Substitutions in a minibinder against a DUF6194 domain-containing protein

An arginine on one of the target's helices is the landmark of this binding site, offering a positive charge, a long side chain to lean on and backbone groups for hydrogen bonding. The target is a DUF6194 domain-containing protein from Actinomycetes, and the binder has 69 residues in three helices. All structures and outcomes here are computed predictions, with no affinity measurements behind them.

Target sequence: MTEKDIIEFVTGLPGVVVFTAGPDTAAPEVAWGDTFVYYAPDGKVPERQQPFATIVTKDYPGFDTASDLNRPEVFRLNVVAGRAMFERLLGYPPAAHAEHHAGIDYTVTDRVLPHPVYAVQGWISILNPGEQARPLLTDAHARAAARHR

Starting binder: NLFKGWKKMSEEERAAAIEEFFRQFRQGVDASAAEYAADDDDDEEALELAWKTSLPNPLMLLQREIDAN

In silico complex, binder last:
Amino acid sequence: MTEKDIIEFVTGLPGVVVFTAGPDTAAPEVAWGDTFVYYAPDGKVPERQQPFATIVTKDYPGFDTASDLNRPEVFRLNVVAGRAMFERLLGYPPAAHAEHHAGIDYTVTDRVLPHPVYAVQGWISILNPGEQARPLLTDAHARAAARHR
Amino acid sequence: NLFKGWKKMSEEERAAAIEEFFRQFRQGVDASAAEYAADDDDDEEALELAWKTSLPNPLMLLQREIDAN
């Protein structure tokens, strides 16, 4: 799936608001090109609510560089997963990530990986995902909707 | 203040300030994750709280710091 395919898919889900940072937005320039996906049934980008998915297109020096995203046409889809799904996909619970992170190649494409920064908080990542992104986004949307309010 | 004199900074100075902001933010994220992981309570409520309170929105904070300088 391309970035456009992912945005089209999540936009079709109930109550989803998509925000892509750019020069016409309040977002700082370092974030331009990144996409944030919220469950926000009022139709507004929330100020104090987490997205359930993001698309990141570049490394953030000092913060998030493990995926080598400064390659042409490479992007990383990030998705929140519950404990059970994270453990099913990765073989360990989020809280155990520090014991399992060694030897992970964060640069491979179309593979479910722990998020390089937020794995302990239950986030997973896939660089340039194939069709497996659809059920992951559907689950994250359902979880975000169930938790809303 | 990492952003003191922001308007007079070169591109290289601005990039360095932003990188140091993110480095300090990452240290806080990693410390919080270590505290959460050290707790043997690994239930859905604890994970949900960690997700809700670990807002990956350093971008709003960054923009506020820049605007103040």
């Amino acid at each position: 799936m391309t970035e456009k395919d992912i945005i089209e898919f999540v936009t079709g889900l109930p109550g989803v608001v998509v925000f892509t940072a750019g020069p016409d937005t309040a977002a700082p320039e370092v974030a331009w090109g990144d996409t944030f996906v919220y469950y926000a049934p009022d139709g507004k980008v929330p100020e104090r609510q987490q997205p359930f998915a993001t698309i990141v297109t570049k490394d953030y020096p000092g913060f998030d560089t493990a995926s080598d995203l400064n390659r042409p046409e490479v992007f990383r889809l990030n998705v929140v997963a519950g404990r059970a799904m994270f453990e099913r996909l990765l073989g360990y619970p989020p809280a155990a990530h520090a014991e399992h992170h060694a030897g992970i190649d964060y640069t491979v494409t179309d593979r479910v990986l722990p998020h390089p920064v937020y794995a302990v908080q239950g986030w997973i990542s896939i660089l340039n995902p194939g069709e497996q992104a659809r059920p992951l986004l559907t689950d994250a949307h359902a979880r975000a909707a169930a938790r809303h309010r | 203040n990492l952003f003191k004199g922001w308007k007079k900074m070169s591109e290289e100075e601005r990039a360095a300030a932003i990188e140091e902001f993110f480095r300090q933010f990452r240290q806080g994220v990693d410390a919080s994750a270590a505290e959460y992981a050290a707790d043997d309570d690994d239930d859905e409520e604890a994970l949900e709280l960690a997700w809700k309170t670990s807002l990956p929105n350093p971008l709003m904070l960054l923009q506020r710091e820049i605007d103040a300088n």

At the start, the binder's first helix lies along target residues including Tyr60, Phe63, Tyr118 and Val120. The acidic loop after it reaches the landmark, target Arg83. The second helix meets target Gln50 and Arg147, and the third covers target Pro28 and Phe36. Each round alters the parent sequence, meaning the best design so far, and is judged against it.

Round 1 changes proline 58 to alanine in the third helix, where the proline has no lasting contact with the target. The variant is predicted to gain a great deal of affinity and becomes the parent sequence.

The alanine makes no lasting contact either, but the binder shifts. Binder Asp42 trades its bonds to target Arg83 for a salt bridge with target Arg147, and binder Glu44 loses its hydrogen bond to the Arg83 backbone. Binder Glu48 now pairs with target Arg48, and binder Tyr36 meets target Gln121. Proline lacks the amide hydrogen used in helical bonding, so alanine probably lets the helix settle into a better fit.

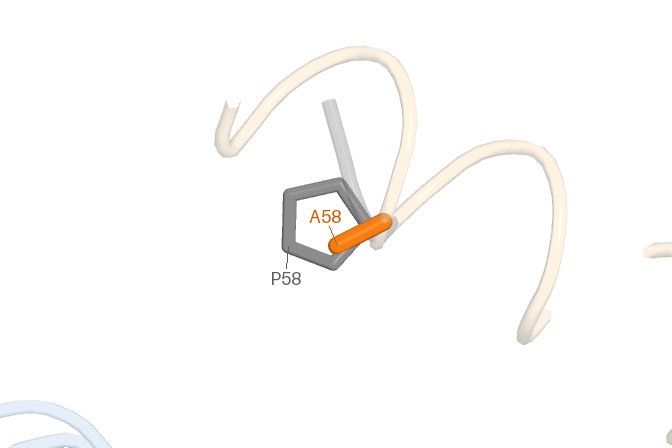
Proline 58 to alanine, with the old side chain gray and the new one orange; target residues, blue in close-ups, are too distant to appear. Here and below, any dashes link polar atoms that lie close in one sampled model; some don't hold up in repeat predictions, and the text doesn't count them.

Round 2 changes aspartate 41 to glutamate and aspartate 43 to serine in the acidic loop. The first aspartate hydrogen-bonds to the backbone of target Arg83, while the second has no regular partner. This variant is modelled as a stronger binder, and both substitutions pass into the parent sequence.

Glu41 keeps the hydrogen bond, rests against target Arg83 and adds a salt bridge to target Arg147. The backbones of binder Tyr36 and Asp39 also gain bonds to Arg83. Glutamate's extra methylene plausibly lets it span both arginines, although the serine may share the credit.

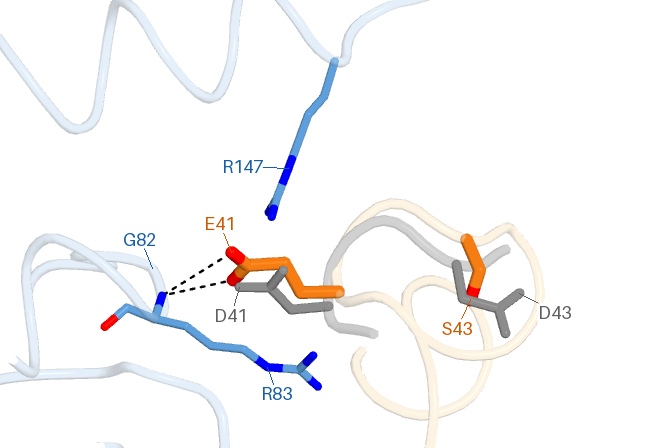
Aspartate 41 to glutamate and aspartate 43 to serine, with target Gly82, Arg83 and Arg147.

Round 3 changes glutamine 27 to glutamate, at a first-helix position with no persistent target contact. With this substitution, the parent sequence is expected to be matched, and it stays in place. The new charge finds no partner, which probably explains its small effect.

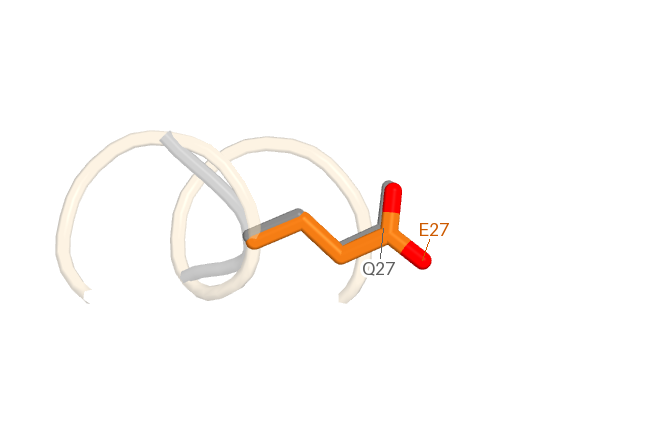
Glutamine 27 to glutamate, with no target residue near enough to draw.

Round 4 changes glutamate 41 to aspartate and threonine 53 to tyrosine. The glutamate spans target Arg83 and Arg147; the threonine, in the second helix, hydrogen-bonds to target Gln121 and, through its backbone, to target Tyr118. The prediction for this pair is reduced affinity, and it is dropped.

Asp41 forms a salt bridge with target Arg83 but loses the glutamate's contacts, and binder Tyr36 loses its bond to that arginine. Tyr53 keeps only the backbone bond. Either the shorter acid or the bulky ring could be responsible.

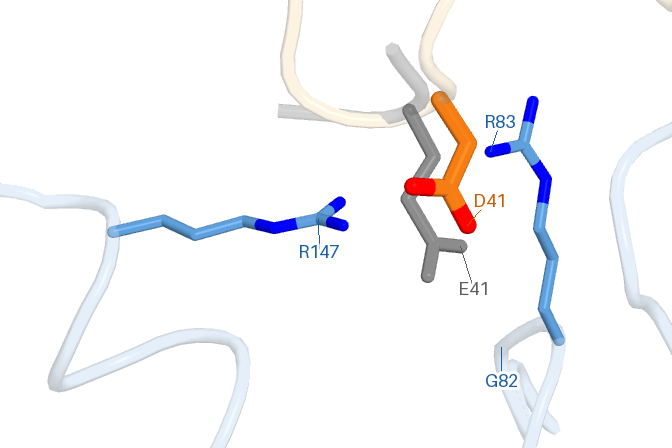
Glutamate 41 to aspartate, with target Gly82, Arg83 and Arg147.

Round 5 changes tryptophan 51 to asparagine and serine 54 to isoleucine. The tryptophan, in the second helix, lies against target Glu47, Arg48 and Gln49, while the serine, in the next loop, grazes target Gln50 and Tyr118. In the model, the variant performs like the parent sequence and is not adopted.

Asn51 hydrogen-bonds to the backbones of target Arg48 and Gln50, and Ile54 nestles against target Gln50, Tyr118 and Trp123. Binder Glu44 gains a salt bridge to target Arg149, while binder Ala50 loses its backbone bond to target Gln50. Gains and losses seem to cancel.

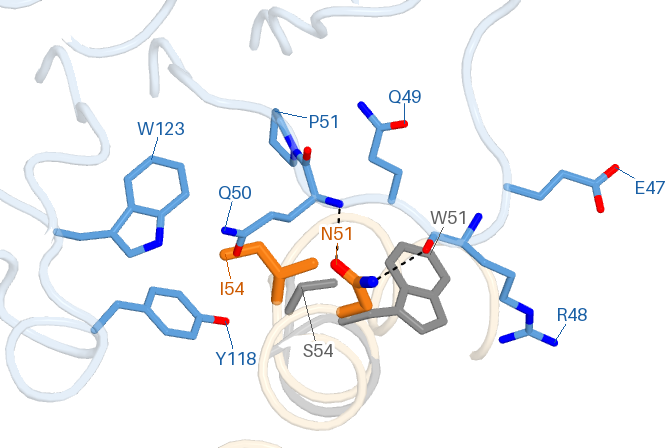
Tryptophan 51 to asparagine and serine 54 to isoleucine, with target Glu47 through Pro51, Tyr118 and Trp123.

Round 6 changes arginine 23 to lysine, where the first helix brushes target Gly62. The variant is predicted to keep about the same affinity, so the parent sequence stands. Lysine makes the same glancing contact, and binder Leu47 settles against target Arg147. Exchanging long, positive side chains at the rim probably disturbs little.

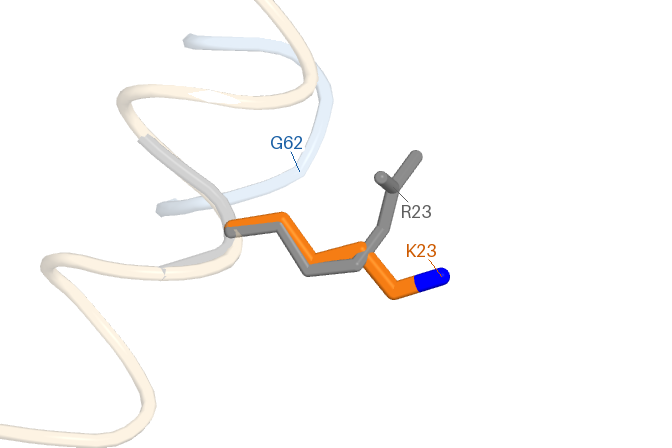
Arginine 23 to lysine, beside target Gly62.

Round 7 changes phenylalanine 22 to leucine. This first-helix ring sits among target Val30, Tyr60 and Phe63. The variant is computed to be a far weaker binder and is discarded. It cannot be placed reliably on the target, so its contacts are unknown. Because leucine is also hydrophobic, the result suggests that this aromatic patch needs the size and flat face of a ring.

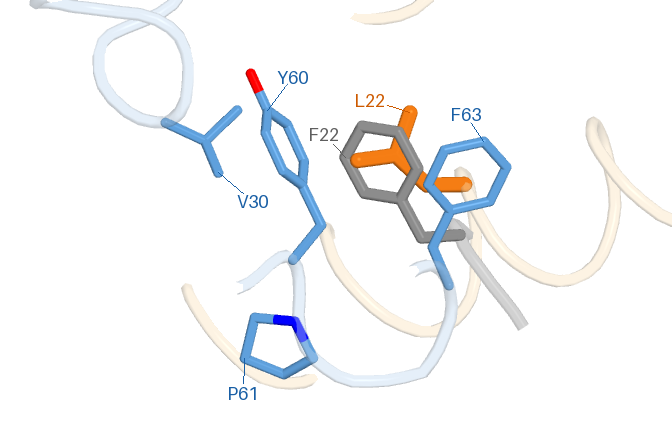
Phenylalanine 22 to leucine, overlaid on the parent's pose, with target Val30, Tyr60, Pro61 and Phe63.

Round 8 changes aspartate 39 to serine and tryptophan 51 to tyrosine. The loop aspartate bonds through its backbone to target Arg83, and the tryptophan covers target Glu47 through Gln49. If both are made, the model expects a tie, and the parent sequence remains.

Ser39 preserves the backbone bond. Tyr51 covers the same stretch and hydrogen-bonds to the backbone of target Glu47, while binder Leu47 and Ala50 gain packing against target Arg147 and Gln50, respectively. The added contacts bring no evident benefit; this polar target loop appears to accept several kinds of partner.

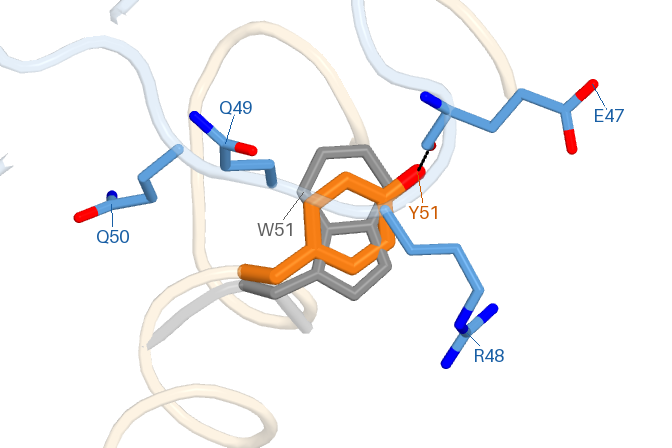
Tryptophan 51 to tyrosine, with target Glu47, Arg48, Gln49 and Gln50.

Round 9 changes arginine 14 to lysine and aspartate 39 to leucine. The arginine, in the first helix, has no stable target contact, and the aspartate's backbone bonds to target Arg83. The pair is predicted to be neutral for affinity and is left behind. Lys14 stays out of the interface and Leu39 retains the bond, presumably because a main-chain interaction asks little of this side chain.

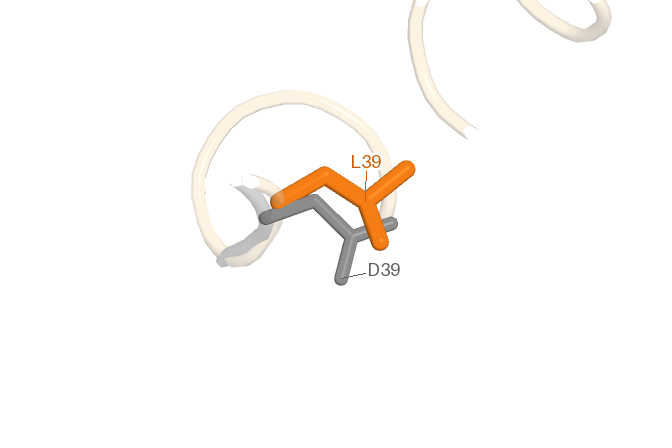
Aspartate 39 to leucine, with no target residue within drawing range.

Round 10 changes leucine 47 to glutamine in the second helix, where the leucine only skims target Arg147. As modelled, the variant does about as well as the parent sequence, which is retained. Glutamine skims the same arginine, suggesting that little hydrophobic burial is at stake in this pose.

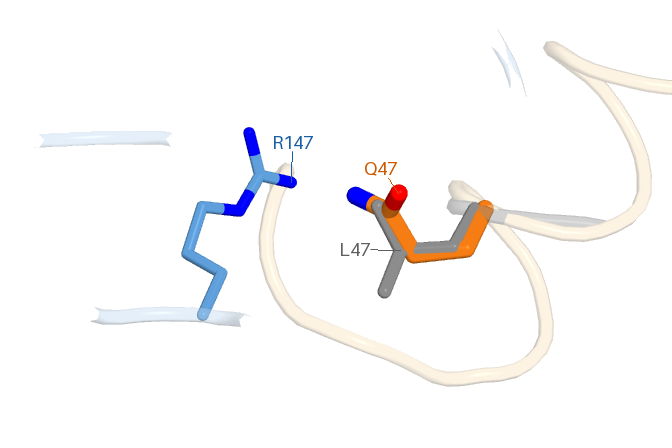
Leucine 47 to glutamine, beside target Arg147.

Round 11 changes alanine 37 to valine and leucine 62 to tyrosine. The alanine, late in the first helix, lightly contacts target Arg83 and Ala95; the leucine, in the third, rests on target Pro28. The variant is predicted to lose much of its affinity and is rejected. No dependable bound structure emerges to explain why. Both side chains grow, so crowding at either site is plausible.

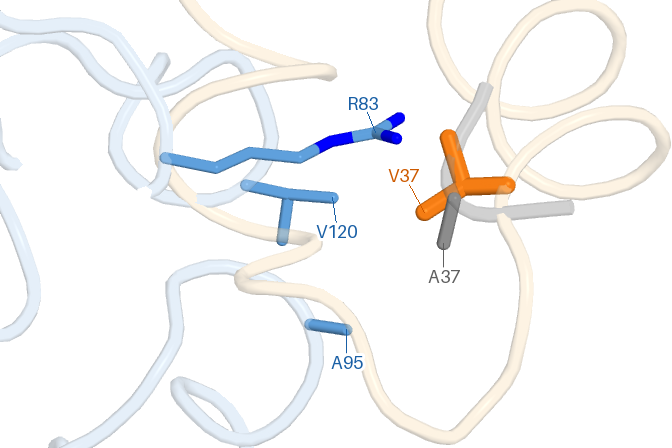
Alanine 37 to valine, with target Arg83, Ala95 and Val120.

Round 12 changes serine 54 to aspartate and leucine 62 to arginine. The serine just reaches target Gln50 and Tyr118, and the leucine leans on target Pro28. Compared with the parent sequence, this is a far weaker binder in the model, and it goes no further. Its placement is too uncertain to read contacts from. Either new charge might be costly to shield from water, and their effects cannot be separated.

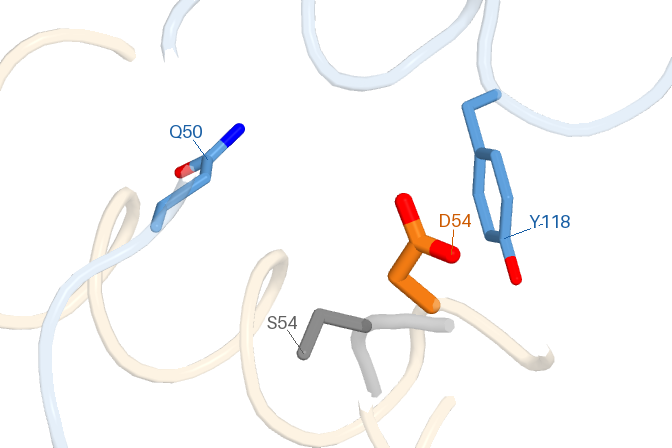
Serine 54 to aspartate, with target Gln50 and Tyr118.

Round 13 changes aspartate 39 to glutamate, at the loop position whose backbone bonds to target Arg83. With this change, predicted binding equals that of the parent sequence, which carries on. The bond persists, and binder Leu47 gains packing against target Arg147. As with serine and leucine here, the backbone seems to do the work.

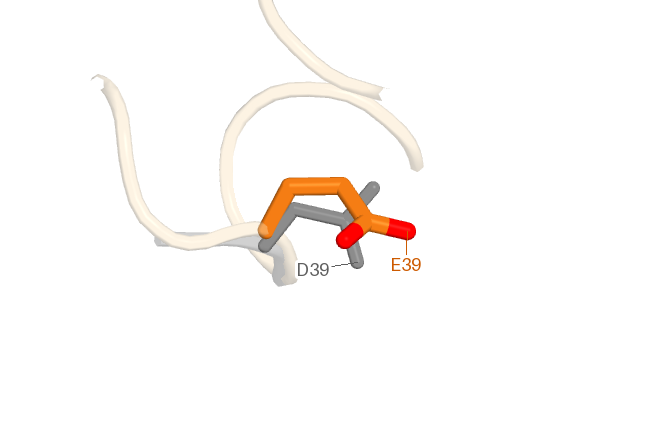
Aspartate 39 to glutamate, with no target residue close enough to show.

Round 14 changes aspartate 42 to alanine, at a loop residue that forms a salt bridge with target Arg147. The substitution is classed as lowering predicted affinity and is not kept. Alanine hardly reaches the arginine and cannot pair with its charge. Since no other contacts change, the missing salt bridge is the likely cause.

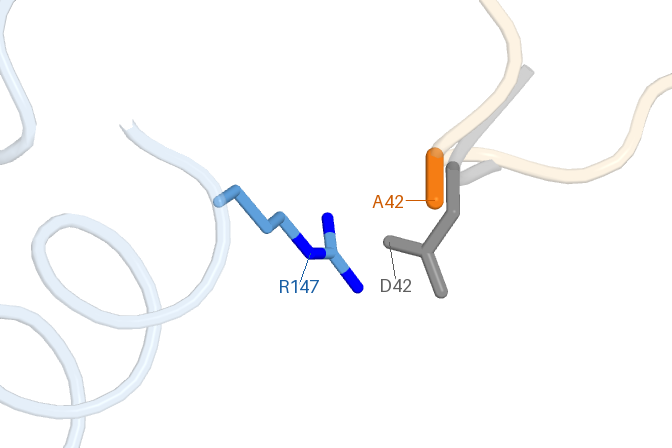
Aspartate 42 to alanine, beside target Arg147.

Round 15 changes alanine 37 to isoleucine and glutamate 41 to lysine. The alanine grazes target Arg83 and Ala95, and the glutamate engages target Arg83 and Arg147. In the computed comparison, the variant underperforms the parent sequence and is set aside.

Neither new residue holds a target contact, and binder Tyr36 and Asp39 lose their backbone bonds to target Arg83. The arginines probably repel lysine, though the larger isoleucine could also displace the loop.

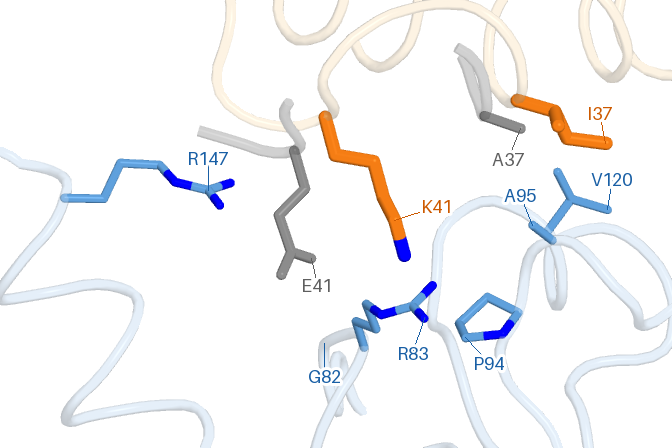
Glutamate 41 to lysine and alanine 37 to isoleucine, with target residues including Arg83, Ala95 and Arg147.

Round 16 changes alanine 33 to leucine and threonine 53 to serine. The first-helix alanine sits against target Val120, while the threonine bonds to target Tyr118 and Gln121. The variant is expected to lose affinity, leaving the parent sequence unchanged.

Leu33 contacts target Gln121 instead of Val120, and Ser53 keeps only its backbone bond to target Tyr118. Binder Val29 loses target Tyr118, and binder Tyr36 loses target Arg83 and Gln121. Leucine may wedge the helix away, or serine may position its hydroxyl less firmly than threonine does.

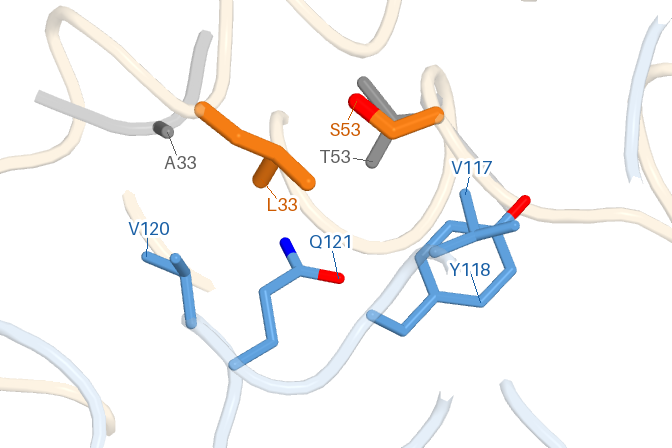
Alanine 33 to leucine and threonine 53 to serine, with target Val117, Tyr118, Val120 and Gln121.

Round 17 changes arginine 26 to leucine and leucine 62 to methionine. The first-helix arginine lies against target Phe63 and Val117 and hydrogen-bonds to the Phe63 backbone; the leucine covers target Pro28. With both substitutions, the parent sequence is matched in predicted binding and is not replaced.

Leu26 keeps only the packing against target Phe63, and Met62 still covers target Pro28. Binder Glu41 and Leu47 gain contact with target Gly82 and Arg147, respectively. The retained and added packing may offset what the arginine supplies.

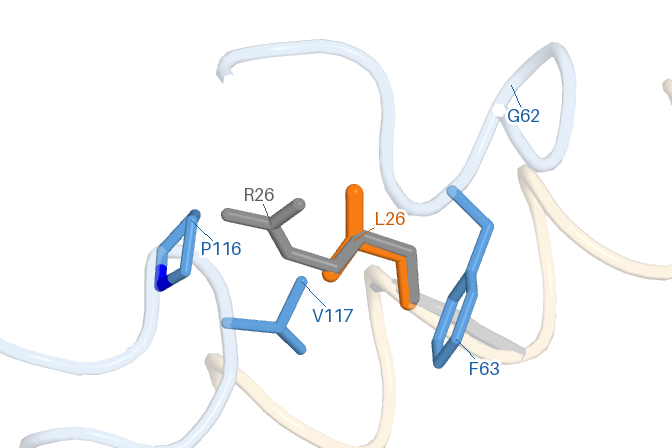
Arginine 26 to leucine, with target Gly62, Phe63, Pro116 and Val117.

The best design overall comes from round 2 and carries proline 58 to alanine, aspartate 41 to glutamate and aspartate 43 to serine. It is predicted to bind far better than the start, with a confidently modelled interface.

Final binder: NLFKGWKKMSEEERAAAIEEFFRQFRQGVDASAAEYAADDEDSEEALELAWKTSLPNALMLLQREIDAN

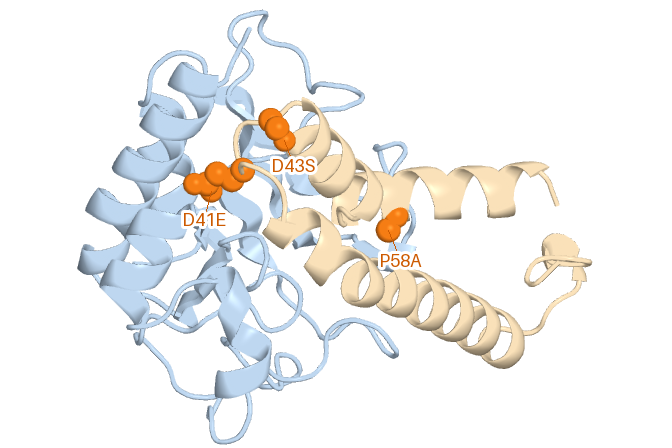
The final complex, with the target pale blue, the binder pale orange and side chains that differ from the start as orange spheres.

Against this target, the predictions favor an aromatic anchor, an acidic loop and a third helix with alanine rather than proline at position 58. Binder Phe22 supplies the anchor against target Val30, Tyr60 and Phe63, and leucine is a poor replacement. Facing target Arg83 and Arg147, they favor keeping binder Asp42 and, on the evidence of paired substitutions, the longer acid Glu41.

More tentatively, since these changes also come in pairs, they favor small side chains at binder positions 33 and 37, threonine at 53, and leucine or methionine at 62 over target Pro28. Binder positions 14, 23, 26, 27, 39, 47 and 51 tolerate the replacements tried without a predicted gain. The changes to be wary of are positive charge at 41, negative charge at 54, added bulk at 33 or 37, and an aromatic or charged side chain at 62.